Mutating a minibinder against a Pectobacterium DUF3168 protein

The target is a DUF3168 domain-containing protein from Pectobacterium, or possibly one domain of it: MTETDIYPLISDLSGGNVYPYIIPLNAEGEPAISPPWVVFSFVSQPSADVLCGPAETTSSVQFDVYAKTIAQAREICAEVIAALSPLAPGNQMLTQGHDTESSLYRCTAELQFID

The starting binder has 73 residues: SRSRREAAEERLREAEREYSEALREAGASEDERELFRKMFESLASLPVDSLFARQAEELRESVERLVEEVRRR

Predicted structure:
């Protein structure tokens, strides 16, 4: 599984503000886009899968939704999860936070996919 | 230092043109071309002495994987 399996399913969410790994930054190193946005990243696979060989691969993908309100962040996060249902994700973890420096709320979903 | 930044930016623009052409020649879908544009938009926005060096490297590797994956088809 790669970014090409994920992006088409969620690319229209958050007004099209969907980026892999890093959002675009301005010259000051601050976000060059306006919230809300979604960032997604592939995270490290468990090393136990090395013992099982290459016949089965588990991919963990983290989705970070940033928005001006927690309600909007949660709503978009739920839309992301729903849009990914065709891939039958397992093991879901949700967290929320607030970044005081940016004054943005964050909803994070980590989903696991078996490829 | 200014000429180093300009040279790095020019190399990045050349890489963008090269990868875009490779994707067109390989028949990349609209979604794949849009994903590439998103990846490159973020990569091009980073300062030369990036504070996000690991994340920048992961993003560069993702661009290369995308192009190679499409070519393999």
């Amino acid at each position: 599984m790669t970014e090409t399996d994920i992006y088409p399913l969620i690319s229209d969410l958050s007004g099209g503000n969907v980026y892999p790994y890093i959002i675009p930054l301005n010259a000051e190193g601050e976000p060059a886009i306006s919230p809300p946005w979604v960032v997604f990243s592939f995270v490290s696979q468990p090393s136990a899968d090395v013992l099982c060989g290459p016949a089965e691969t588990t991919s963990s993908v983290q989705f970070d939704v940033y928005a001006k309100t927690i309600a909007q962040a949660r709503e978009i996060c739920a839309e992301v999860i729903a849009a990914l249902s065709p891939l039958a994700p397992g093991n879901q973890m949700l967290t929320q936070g607030h970044d005081t420096e940016s004054s943005l709320y964050r909803c994070t979903a980590e989903l696991q996919f078996i490829d | 230092s200014r000429s180093r930044r300009e040279a790095a930016e020019e190399r990045l623009r050349e890489a963008e043109r090269e990868y875009s052409e490779a994707l067109r020649e390989a028949g990349a879908s609209e979604d794949e071309r849009e994903l590439f544009r998103k990846m490159f938009e973020s990569l091009a926005s980073l300062p030369v002495d990036s504070l996000f060096a690991r994340q920048a490297e992961e993003l560069r590797e993702s661009v290369e994987r995308l192009v190679e994956e499409v070519r393999r088809r």

The site spans the target's T2 through S11 and a strand and loop from G16 through L25. The binder's second helix lies across target Y7, Y19 and the P20 to L25 loop, while its third helix reaches T2, E3, Y21 and I22. All structures and binding effects here come from prediction, not experiment. We compare each mutant with the parent sequence, the best design up to that point.

1. We change L to I at position 46, and the mutant is predicted to bind better. This binder loop residue rests against target I22 both before and after. Isoleucine branches closer to the backbone and may fit the loop more neatly, but the contacts do not explain the gain. This becomes the parent sequence.

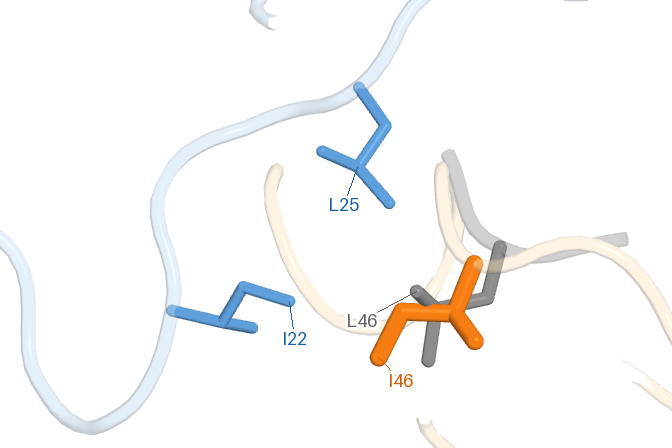
L to I at position 46 near target I22 and L25, with the old side chain gray, the new one orange and target residues blue. These views use one predicted model apiece and draw its polar contacts as dashes; the text follows the consensus of the predictions, so the two can differ.

2. With S to W at position 42, the mutant is expected to be a much weaker binder. The serine, in helix 2, hydrogen-bonds to the backbone of target I22. Tryptophan lies against target Y21 and I22 but loses that bond. The pose shifts, parting binder E41 from target Y19 and binder K38 from target G16. The ring is probably too large here.

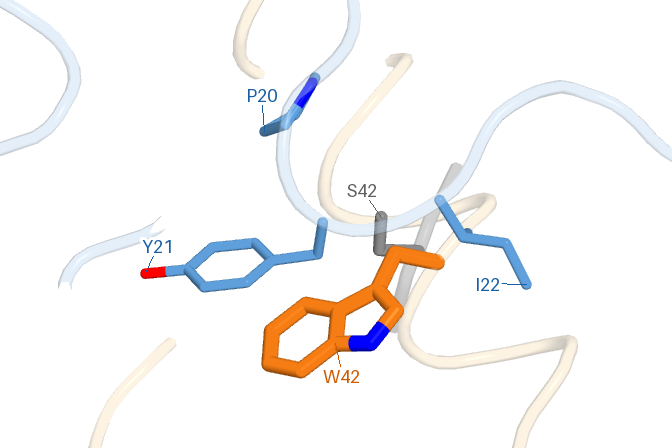
S to W at position 42 near target P20, Y21 and I22, with the old binder laid onto the new pose.

3. Next come S to R at position 3, M to I at position 39 and E to H at position 69, which together outperform the parent sequence in silico. Position 3, in helix 1, has no steady target contact either way. In helix 2, methionine touched target E3 and P20, whereas isoleucine only grazes P20. In helix 3, histidine stays against target T4 but gives up the glutamate's hydrogen bonds to T2 and T4. Removing a negative charge near target E3 might help, though no single mutation can take the credit. All three are carried forward.

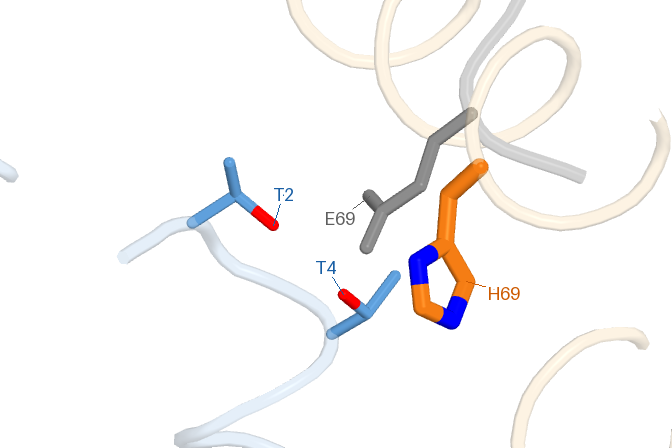
E to H at position 69 near target T2 and T4.

4. L to S at position 59 is strongly disfavored by the calculation. From helix 3, leucine nestles against target P20 and Y21, while serine hardly reaches them. A small polar group likely leaves this hydrophobic patch poorly filled, and a new hydrogen bond from binder R65 to target Y21 does not compensate.

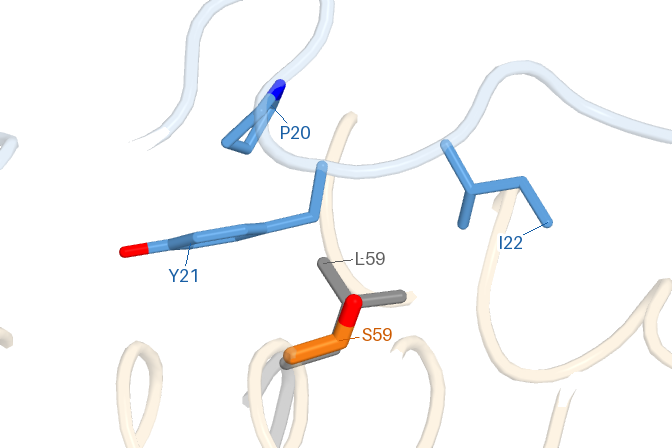
L to S at position 59 near target P20, Y21 and I22.

5. Combining E to F at position 58, R to N at position 65 and L to H at position 66 is predicted to be very damaging. All sit in helix 3. Phenylalanine keeps the contact with target Y21, and histidine presses on target T4, which leucine only brushed. Asparagine loses arginine's contact with target T2 and its salt bridge to E3, a plausible cost that this mutant does not isolate.

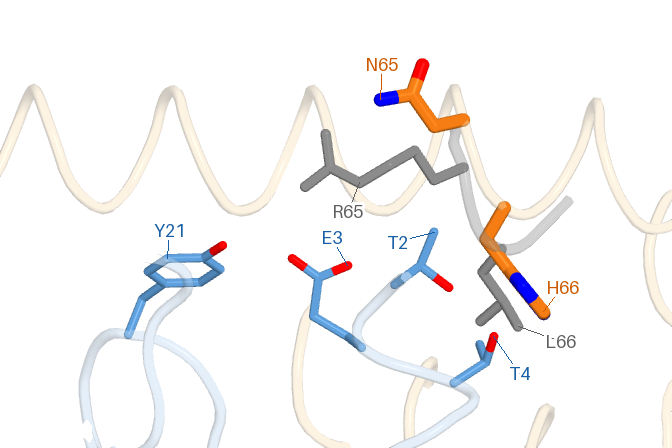
R to N at position 65 and L to H at position 66 near target T2, E3, T4 and Y21.

6. Take D to E at position 31, K to A at position 38 and L to V at position 59: predicted binding is far worse. No reliable complex emerges, so we can reason only from the old contacts. Aspartate touched target P8, and leucine covered P20 and Y21. Lysine lay along target Y7 and Y19 and hydrogen-bonded to Y7 and the G16 and V18 backbone, bonds that alanine's side chain cannot make.

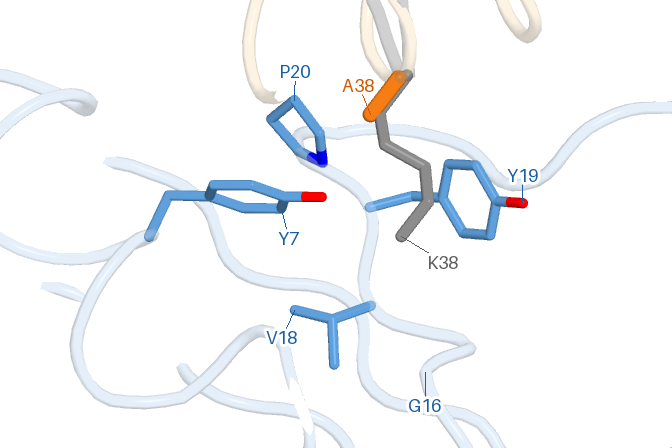
K to A at position 38 near target Y7, G16, V18, Y19 and P20.

7. R to E at position 71 is predicted to be tolerated, with little change. Neither side chain, near the end of helix 3, steadily contacts the target, which probably explains why the charge reversal matters so little. We keep the parent sequence.

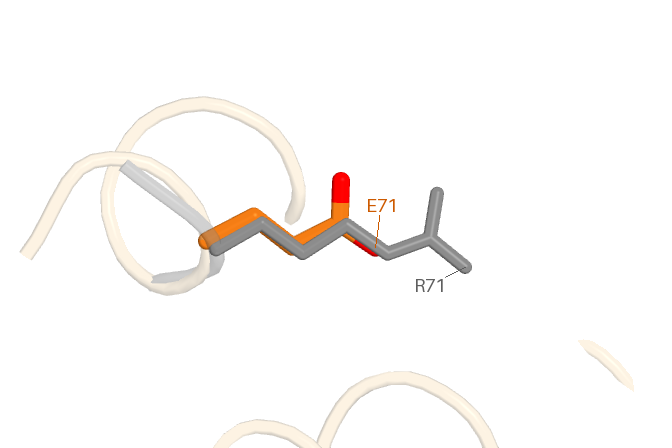
R to E at position 71, with no target residue close enough to draw.

8. For K to H at position 38, the calculation shows no real preference. Histidine keeps the hydrogen bond to the backbone of target V18 and the contact with Y19, but lets go of Y7 and G16. Binder I39 also settles against target P20. Part of lysine's network thus appears dispensable, although lysine stays in the parent sequence.

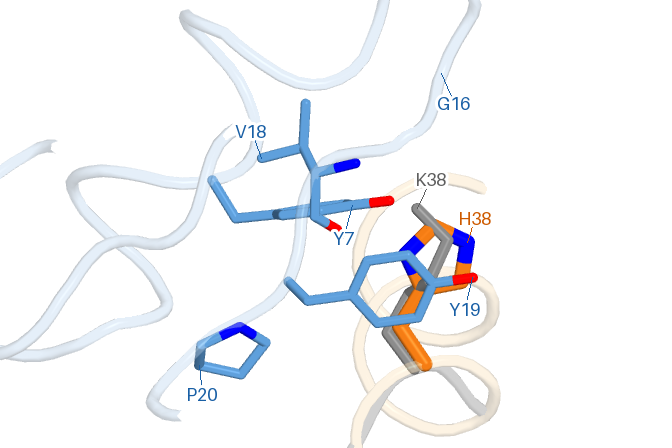
K to H at position 38 near target Y7, G16, V18, Y19 and P20.

9. The mutant with E to V at position 34, K to N at position 38 and L to Y at position 59 underperforms badly in silico. It has no dependable placement on the target. Valine cannot reproduce glutamate's hydrogen bond from helix 2 to target Y7, asparagine lacks lysine's reach, and tyrosine may crowd target P20 and Y21. Any of these could contribute.

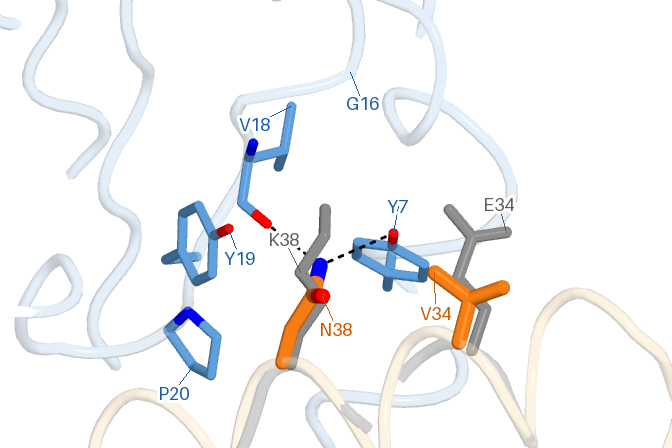
K to N at position 38 and E to V at position 34 near target Y7, G16, V18, Y19 and P20.

10. With S to N at position 42, S to T at position 45 and L to M at position 59, we expect a much weaker binder. Asparagine preserves the bond to the target I22 backbone. Threonine, however, only skims target L25, where serine in helix 2 bonded to the backbone and also touched P24. Methionine trades target P20 for I22, and binder E41 leaves target Y19 and P24. Even modest changes, taken together, seem to upset the fit along this loop.

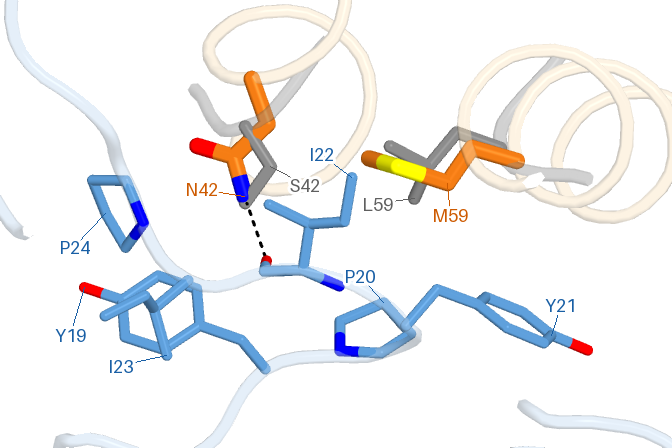
S to N at position 42 and L to M at position 59 near target Y19 through P24.

11. F to L at position 52 is predicted to bind worse. From the binder's loop, phenylalanine spans target I22 and L25, but leucine reaches only I22. The broader ring apparently covers this nonpolar surface better.

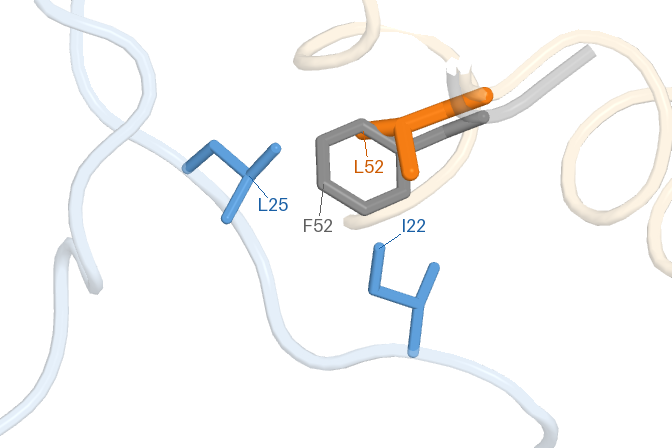
F to L at position 52 near target I22 and L25.

12. E to D at position 34 performs about as well as the parent sequence in silico. The shorter acid still touches target Y7 and hydrogen-bonds to it, suggesting that either length can serve. We retain glutamate.

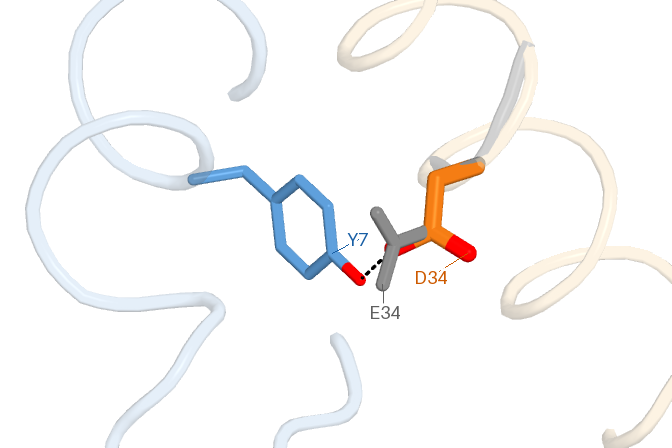
E to D at position 34 near target Y7.

13. Together, L to M at position 35, L to V at position 59 and R to E at position 65 are heavily disfavored by the calculation. Methionine, in helix 2, keeps leucine's contacts with target E3, T4 and Y7 and adds P20. Valine holds target Y21 but loses P20. Glutamate forfeits the T2 contact and the salt bridge, and may repel target E3. Binder E41 also loses target Y19, so the cost could have several sources.

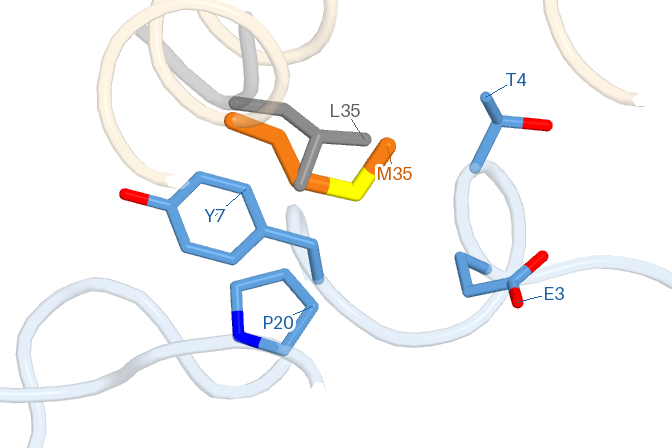
L to M at position 35 near target E3, T4, Y7 and P20.

14. D to E at position 31, L to W at position 35 and L to F at position 66 give a mutant predicted to bind far worse. Its position on the target is too uncertain to read new contacts. Tryptophan may overfill leucine's space between target E3, T4 and Y7, but the changes beside target P8 and T4 could also be responsible.

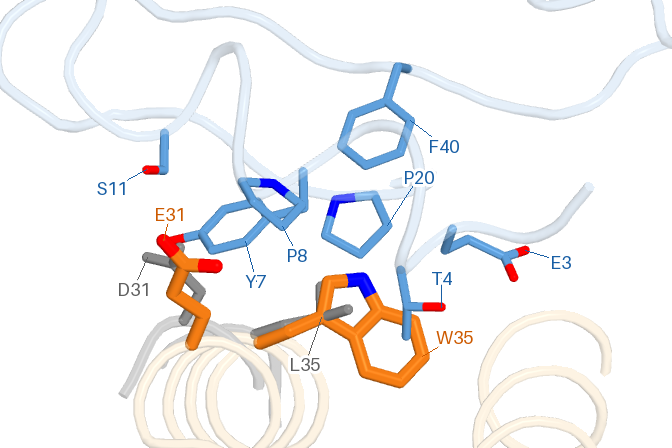
L to W at position 35 and D to E at position 31 near target E3, T4, Y7, P8, S11, P20 and F40.

15. On its own, L to F at position 66 is predicted to be highly damaging. Phenylalanine leans on target T4 more than leucine did, while binder R65 loses target T2 and binder S62 switches to hydrogen bonding with target E3. A ring here may disturb how helix 3 sits. That could also contribute in mutants 5 and 14.

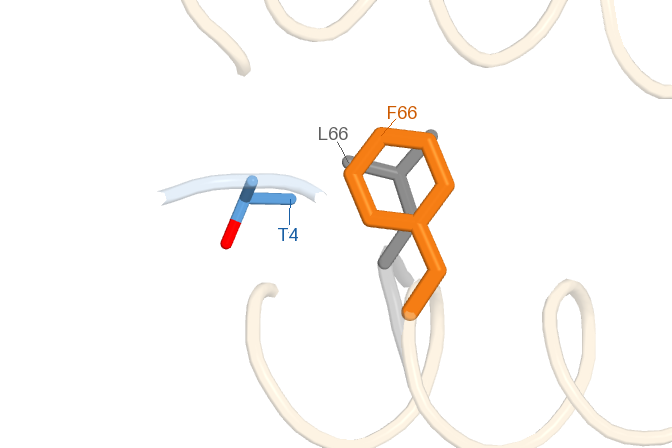
L to F at position 66 near target T4.

16. We pair K to F at position 38 and E to Y at position 41 with L to V at position 59, and the mutant greatly underperforms in silico. No trustworthy complex is found. Rings replace the lysine that bonded to target Y7, G16 and V18 and the helix 2 glutamate that bonded to Y19, while valine offers P20 less reach. We cannot separate their effects.

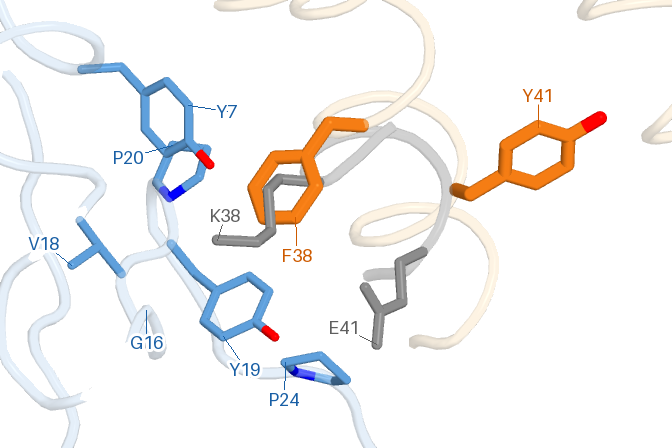
K to F at position 38 and E to Y at position 41 near target Y7, G16, V18, Y19, P20 and P24.

The best design is mutant 3, carrying R3, I39, I46 and H69. It has a confidently modelled interface and is predicted to bind far better than the start: SRRRREAAEERLREAEREYSEALREAGASEDERELFRKIFESLASIPVDSLFARQAEELRESVERLVEHVRRR

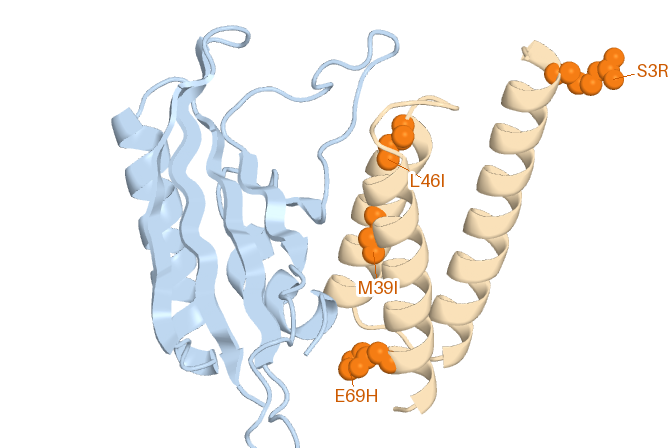
The final complex, with the target pale blue, the binder pale orange and side chains that differ from the start as orange spheres.

So what does this target want? The predictions favor nonpolar cover for its P20 to L25 loop: leucine at binder position 59, phenylalanine at 52 and isoleucine at 46. Every mutant that replaces L59 fares far worse, though only serine is tested alone. Small serines at 42 and 45 supply hydrogen bonds to that loop's backbone.

Around target Y7 and Y19, the predictions favor polar partners: either acid at binder position 34, lysine or histidine at 38, and the retained glutamate at 41. Near target E3, the best design keeps leucine at 35 and a salt-bridging arginine at 65, though neither is tested singly. The clearest things to avoid are tryptophan at 42, serine at 59 and phenylalanine at 66, along with shrinking the ring at 52 to leucine.